The target is a DUF1474 family protein from Macrococcus.

Target sequence: MKQSLFFNLDNEVNKLSIIQERLADLGQLNNWFMEDYYSYTSMDAECRDMHARSYSEQRIKLDQQFYLMEKYQEELKEVYVNLDKFLTEARDKGELKND

Starting minibinder sequence: MSLEEKKEEFIKKVEEAAKEAPNKSRKENKKKLKELYAERKELVAEAKKEEKEAKARGDKAGAKKFKRLILELRMKTGKLALLIVLFVLL

Predicted complex (target, then binder):
């Protein structure tokens, strides 16, 4: 494997590792969100008051989770595009020949 | 120390962590967030025990007091932890 191809592929693998970690963190945030606002099984007056007073905070957190999901999806797409590009170029140059 | 005092001390810890979050690494902020949620879990468990005991002895006002404390713990850490989330994940 040519040294420049190795560095390009290694760089994309490192990006993928980071994105995977970010997605795990996003899952943890959703778990805490459910614990914060949706852990009760009955909706008495105190629970209704809590939800009314926290509506704006819940909306902000959900908007942030959506933003992050879209961000990480775009980063994954970029990794895929780069990997496809590097492998196609290497194949066209004969740098991936089975030895 | 009363459970109400423990709650106020915990909320101050969350406020201090949110204040320091811009000066900490992403890894440090994630660790702190996990520690805070674990501590809150213990406080909520203690408050649930007190609520159950109040109900068993017929102390309706005491039971309601502890339920309000649990809801406040959850609501206030969700609100104050927002700044930590902004620095940890963005």
């Amino acid at each position: 494997m040519k040294q420049s191809l190795f560095f390009n592929l290694d760089n994309e693998v490192n990006k993928l590792s980071i994105i995977q970690e970010r997605l795990a963190d996003l899952g943890q945030l959703n778990n805490w969100f459910m614990e914060d606002y949706y852990s009760y099984t009955s909706m008495d007056a105190e629970c209704r008051d809590m939800h009314a007073r926290s509506y704006s905070e819940q909306r902000i957190k959900l908007d942030q989770q959506f933003y992050l999901m879209e961000k990480y999806q775009e980063e994954l797409k970029e990794v895929y595009v780069n990997l496809d590009k590097f492998l196609t170029e290497a194949r066209d140059k004969g740098e991936l020949k089975n030895d | 120390m009363s459970l109400e005092e423990k709650k106020e001390e915990f909320i101050k810890k969350v406020e201090e962590a949110a204040k320091e979050a811009p000066n900490k690494s992403r890894k440090e902020n994630k660790k702190k967030l996990k520690e805070l949620y674990a501590e809150r879990k213990e406080l909520v468990a203690e408050a649930k025990k007190e609520e159950k005991e109040a109900k068993a002895r017929g102390d309706k006002a005491g039971a309601k007091k502890f339920k309000r404390l649990i809801l406040e713990l959850r609501m206030k850490t969700g609100k104050l932890a927002l700044l930590i989330v902004l620095f940890v994940l963005l």

All structures and binding effects described here are computed predictions, not laboratory measurements.

The first trial makes Met75→Phe/Leu89→Ile in the binder's third helix. Met75 rests against target Met50, while Leu89 touches target Asp25, Leu29 and Leu68 and forms a backbone hydrogen bond with Tyr72. The modelled interface improves, and both substitutions are kept. Phe75 reaches target Tyr37, Met50, His51 and Ser54, and Ile89 contacts Leu29, Gln64 and Leu68. The ring probably fills its site more fully, although the gain cannot be assigned to either substitution alone.

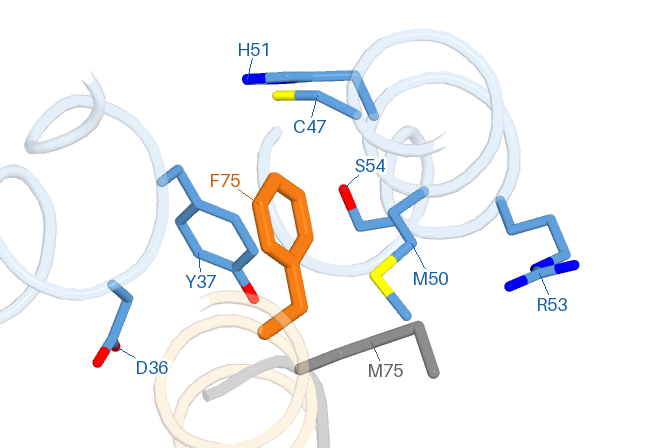
Met75→Phe, with the old side chain in gray, the new one in orange and target residues, including Tyr37, Met50, His51 and Ser54, in blue. Here and below, any dashes link polar atoms that lie close in one sampled model; the description keeps to bonds found in a majority of the models.

The next trial adds Leu71→Phe/Leu86→Arg in the same helix. Leu71 lies against target Glu46, Cys47 and Met50, whereas Leu86 only grazes target Gln64. Computed binding goes down, so the pair is dropped. Phe71 retains those neighbors and adds target Tyr40, and Arg86 remains peripheral. The contacts do not explain the loss, and either substitution could be responsible.

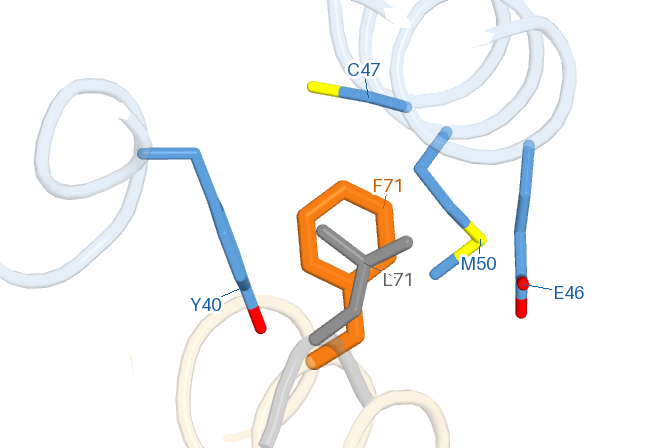
Leu71→Phe beside target Tyr40, Glu46, Cys47 and Met50.

Phe75→Trp enlarges the binder ring that sits among target Tyr37, Met50, His51 and Ser54. Predicted affinity decreases sharply, and Phe75 stays. Tryptophan keeps Met50 and Ser54 but exchanges Tyr37 and His51 for Arg53, suggesting that the double ring is too large to settle where phenylalanine does.

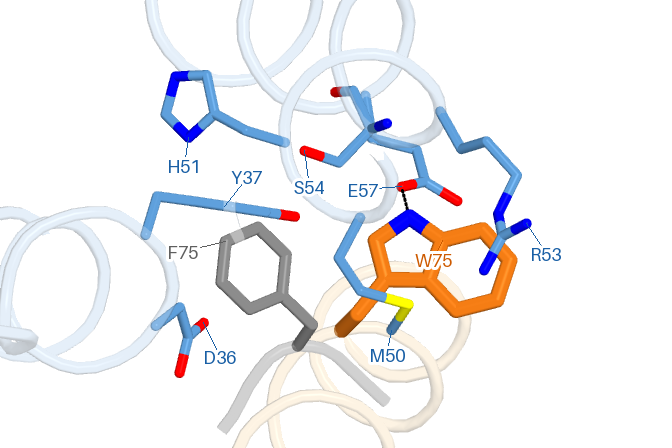
Phe75→Trp with target Tyr37, Met50, His51, Arg53 and Ser54.

Leu71→Glu puts a negative charge where the binder's leucine meets target Glu46, Cys47 and Met50. The modelled interface deteriorates severely, and the substitution is rejected. The variant has no reliably predicted binding position. A carboxylate here would probably be repelled by Glu46 and be costly to bury against Met50.

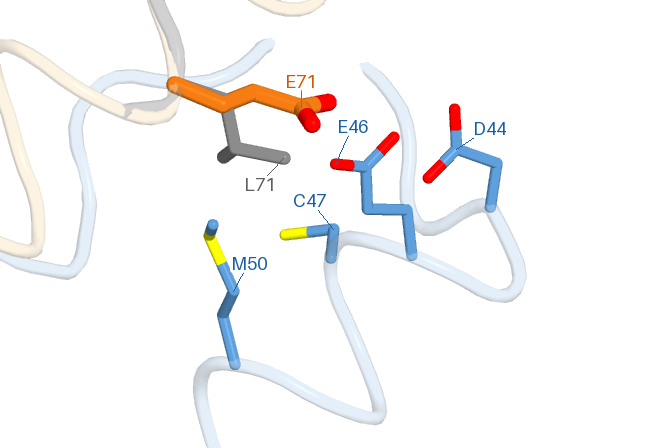
Leu71→Glu laid onto the earlier design's pose, near target Asp44, Glu46, Cys47 and Met50.

Arg74→Tyr replaces a third-helix residue that contacts target Asp36 and the loop residue Ser39. This is predicted to be very harmful, so arginine is retained. The complex can no longer be modelled with confidence. Tyrosine likely lacks the positive charge and flexible reach that suit the acidic surface around Asp36.

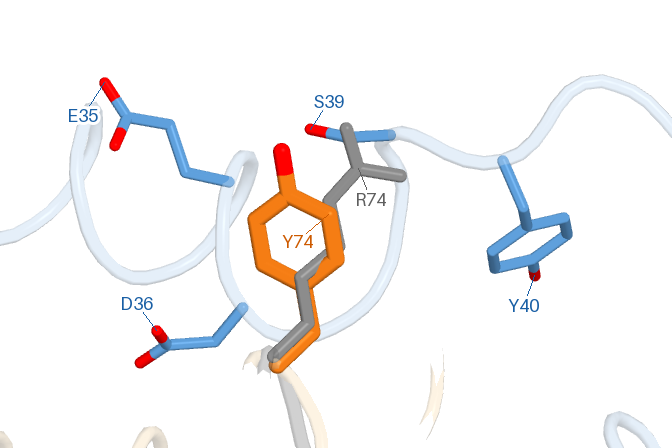
Arg74→Tyr laid onto the earlier design's pose, near target Glu35, Asp36, Ser39 and Tyr40.

In the binder's second helix, Tyr37→Ile changes a residue that lies against target Trp32 and Asp36 and hydrogen-bonds to the latter. Computed binding goes down steeply, and tyrosine stays. No dependable binding arrangement emerges. Isoleucine is shorter and entirely nonpolar, so it presumably cannot span both partners, and it has no hydroxyl to offer Asp36.

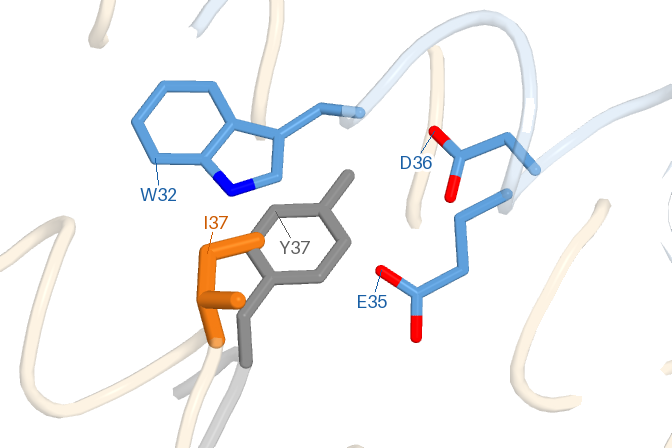
Tyr37→Ile near target Trp32, Glu35 and Asp36.

Lys34→Leu alters another second-helix residue that touches target Trp32. Predicted affinity decreases, and the substitution is discarded. Leucine still contacts Trp32 but finds no new partner. It may give up a charge useful near this acidic surface without adding enough packing in return.

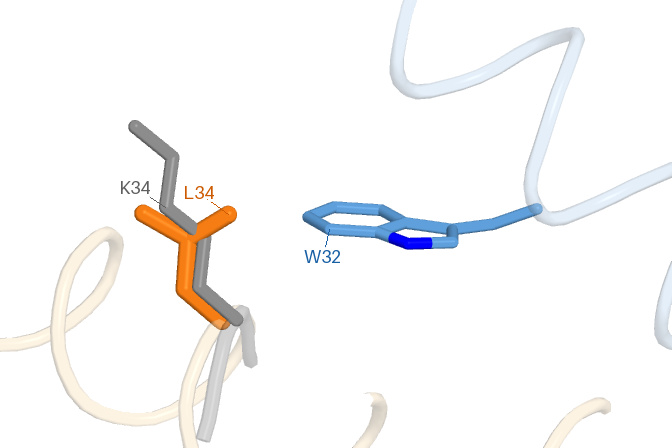
Lys34→Leu beside target Trp32.

Back in the third helix, Lys79→Asn shortens a side chain that rests on target Glu57. Computed binding goes up, and Asn79 joins Phe75 and Ile89 in the best design so far. The asparagine hydrogen-bonds to target Tyr37 and Ser54, makes a further bond to Tyr37 involving the backbone, and touches Ser54 and Glu57. Binder Leu82 now reaches Glu57 too. A compact amide, able to both donate and accept hydrogen bonds, appears to fit this polar site better than a long, charged chain.

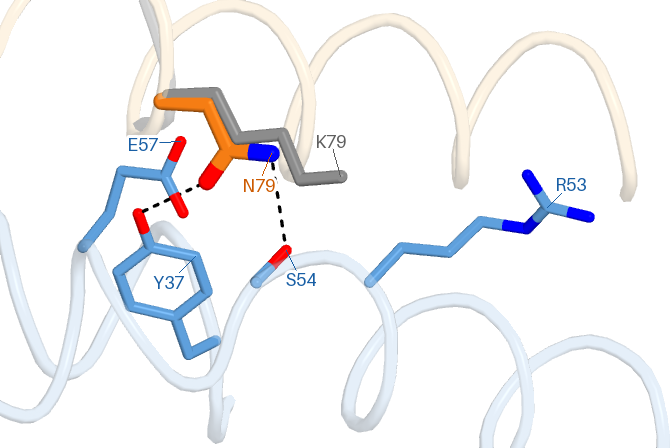
Lys79→Asn among target Tyr37, Arg53, Ser54 and Glu57.

Leu71→Ile/Asn79→Arg changes two third-helix positions together. Leu71 now contacts target Tyr40, Glu46, Cys47 and Met50, and Asn79 holds its hydrogen bonds to target Tyr37 and Ser54. The modelled interface deteriorates greatly, and neither substitution is kept. Ile71 makes only a glancing contact with Met50. Arg79 forms a salt bridge with Glu57 and a hydrogen bond to the backbone of Arg53, but the asparagine's bonds disappear, as does the contact between binder Leu82 and Glu57. The new salt bridge apparently cannot offset these losses, though the blame cannot be divided between the two positions.

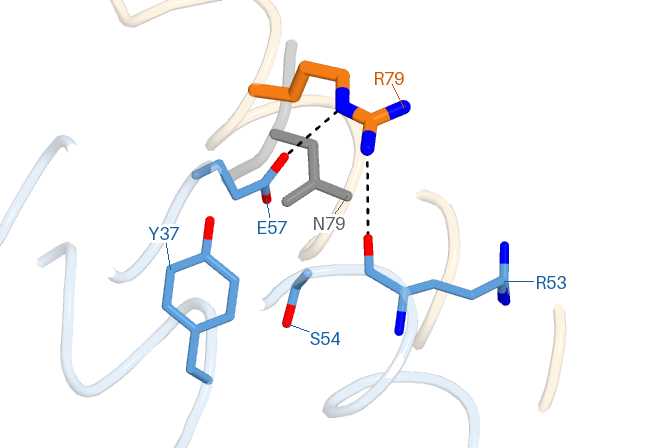
Asn79→Arg among target Tyr37, Arg53, Ser54 and Glu57.

Arg74→Asp reverses the charge of the binder residue that lies against target Asp36 and hydrogen-bonds to Ser39. Predicted affinity decreases drastically, so Arg74 remains. The binder's placement becomes uncertain, and repulsion from target Glu35 and Asp36 is a plausible cause. Since neutral tyrosine also fares badly here, the site probably depends on what arginine supplies.

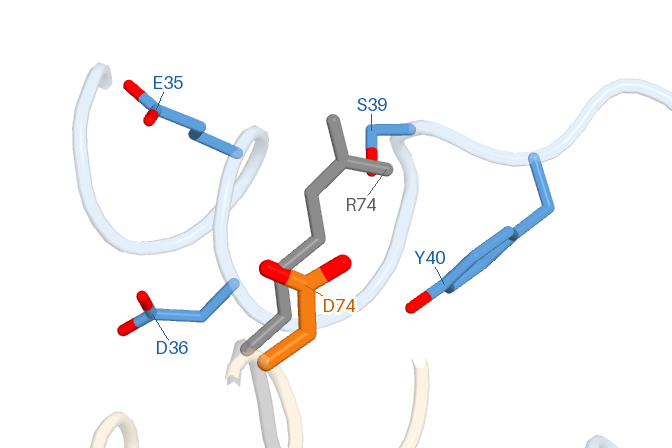
Arg74→Asp laid onto the earlier design's pose, near target Glu35, Asp36, Ser39 and Tyr40.

Arg40→Asn, in the binder's second helix, replaces a residue that forms salt bridges with target Glu35 and Asp36. The substitution is predicted to be highly harmful and is set aside. The prediction fails to settle on a trustworthy complex. Asparagine is neutral and probably too short to engage both carboxylates.

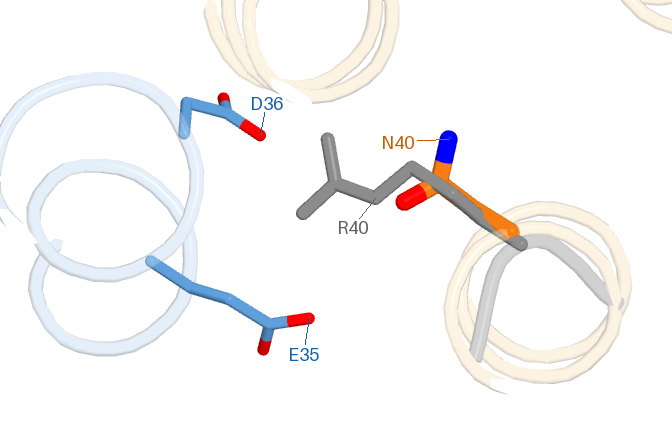
Arg40→Asn laid onto the earlier design's pose, near target Glu35 and Asp36.

Earlier in that helix, Arg26→Gln neutralizes a binder residue that forms a salt bridge with target Asp25 but also presses against the like-charged Arg22. Computed binding is essentially unchanged, and the substitution is not adopted. Glutamine hydrogen-bonds to Arg22, while binder Ile89 loses contact with target Leu29. Relief of the repulsion may roughly cancel the loss of the salt bridge.

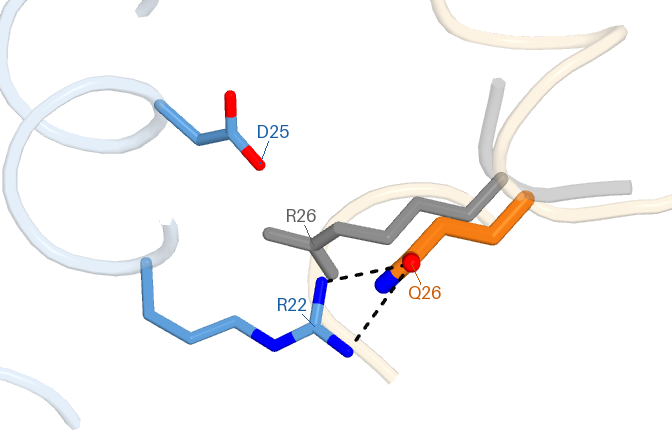
Arg26→Gln beside target Arg22 and Asp25.

Arg40→Tyr puts an aromatic ring in place of the binder arginine paired with target Glu35 and Asp36. Computed binding goes down heavily, and arginine is kept. Once more, the binder cannot be placed with any certainty. A small and a large neutral residue have now given the same result, which points to positive charge as the likely requirement.

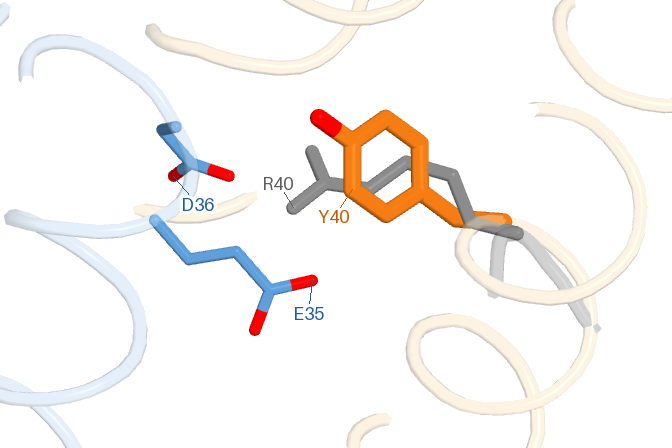
Arg40→Tyr laid onto the earlier design's pose, near target Glu35 and Asp36.

Leu33→Tyr/Lys34→Phe changes adjacent second-helix residues that both touch target Trp32. The modelled interface deteriorates markedly, and the pair is rejected. Phe34 contacts target Gln28 and Trp32, but Tyr33 finds no stable partner, and the binder shifts. Binder Arg74 gains a hydrogen bond to the backbone of target Glu35, and binder Ala81 and Ile84 meet target Lys61 and Leu29, respectively. However, binder Tyr37 loses its hold on target Asp36, and binder Arg40 loses its salt bridge to Glu35. These losses probably outweigh the gains, but the trial does not show which ring causes the shift.

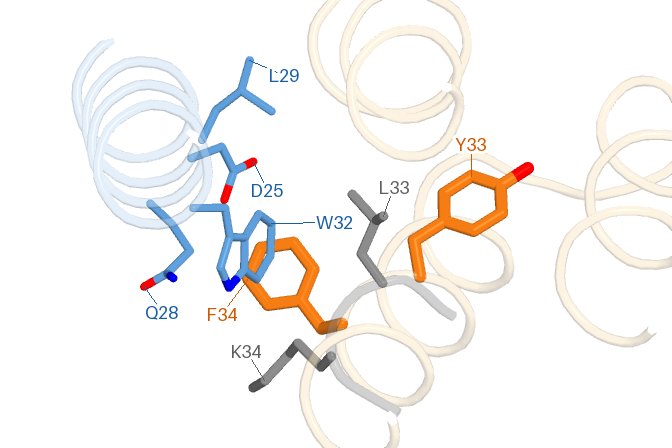
Leu33→Tyr/Lys34→Phe near target Asp25, Gln28, Leu29 and Trp32.

Lys30→Tyr, also in the binder's second helix, replaces a lysine that lies against target Asp25 and forms a salt bridge with it. The substitution is predicted to be harmless but brings no clear gain, so lysine stays. Tyrosine spreads across target Asp25, Gln28 and Trp32, and this broader packing seems to compensate for the missing charge pair.

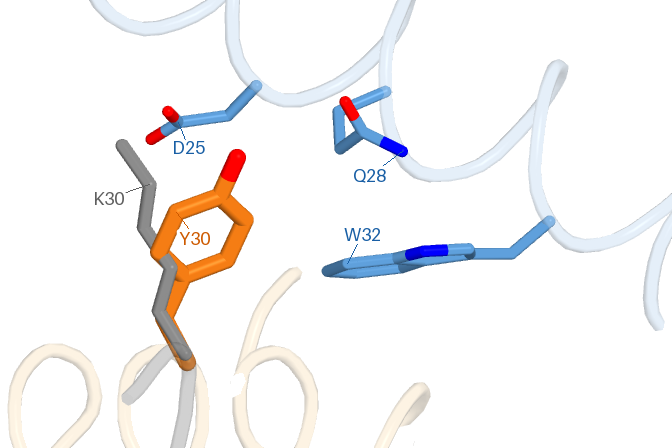
Lys30→Tyr beside target Asp25, Gln28 and Trp32.

Tyr37→Phe removes only the hydroxyl from the binder residue that touches target Trp32 and hydrogen-bonds to Asp36. Predicted affinity decreases by a wide margin, and tyrosine is retained. The ring still meets Trp32, but all contact with Asp36 is gone. Together with the isoleucine result, this suggests that hydrophobic packing is insufficient here without the hydrogen bond.

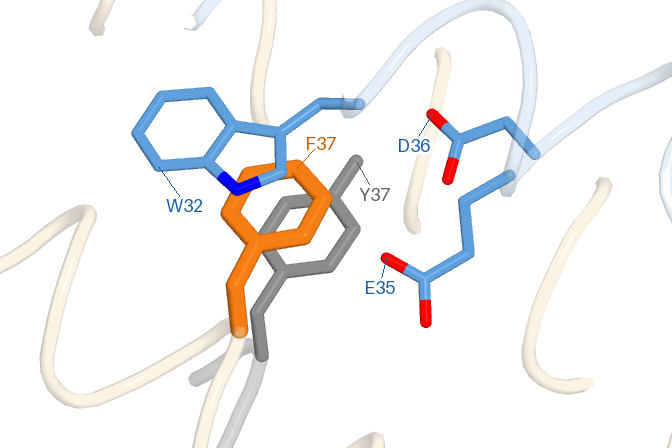
Tyr37→Phe near target Trp32, Glu35 and Asp36.

Lys34→Trp places a large aromatic side chain where the binder's lysine touches target Trp32. The modelled interface improves, and the substitution is kept. Trp34 extends over target Asp25, Gln28 and Trp32, although binder Ile89 loses contact with target Leu29. The broad indole probably covers enough surface to repay the lost charge, as leucine does not. Phenylalanine was tried here only alongside Leu33→Tyr, so its own effect is unknown.

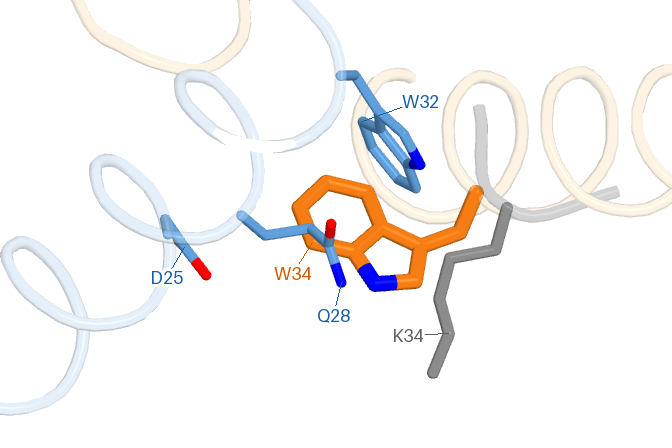
Lys34→Trp beside target Asp25, Gln28 and Trp32.

The best design overall carries Lys34→Trp/Met75→Phe/Lys79→Asn/Leu89→Ile. Its interface is modelled with confidence, and its predicted binding is far better than that of the starting design.

Final sequence: MSLEEKKEEFIKKVEEAAKEAPNKSRKENKKKLWELYAERKELVAEAKKEEKEAKARGDKAGAKKFKRLILELRFKTGNLALLIVLFVIL

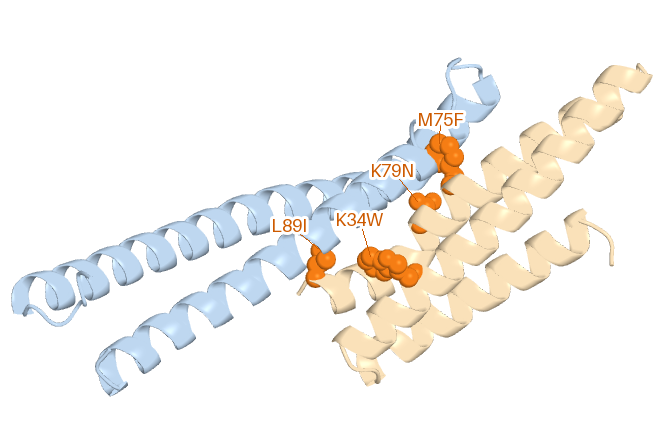
The final complex, with the target in pale blue, the binder in pale orange and the side chains that differ from the start as orange spheres.

The predictions favor a binder that meets the target's acidic Glu35 and Asp36 region with arginines at positions 40 and 74 and a hydrogen-bonding tyrosine at 37. Every replacement tried at these positions is very costly, even removal of the tyrosine's hydroxyl. Around target Trp32, they favor a broad tryptophan at binder position 34, with leucine retained at 33. Binder positions 26 and 30 are more forgiving, accepting glutamine and tyrosine, respectively.

Along the binder's third helix, the predictions favor leucine at 71 and phenylalanine at 75 against target Met50, and a compact asparagine at 79 to hydrogen-bond with target Tyr37 and Ser54. Binder Leu82, Val85 and Ile89 continue the nonpolar face toward target Ile60, Leu29 and Leu68, though none was tested alone. The substitutions to avoid are acidic residues at binder positions 71 and 74, tryptophan at 75, leucine at 34, the paired tyrosine and phenylalanine at 33 and 34, and any that give up the polar links to target Glu35 and Asp36.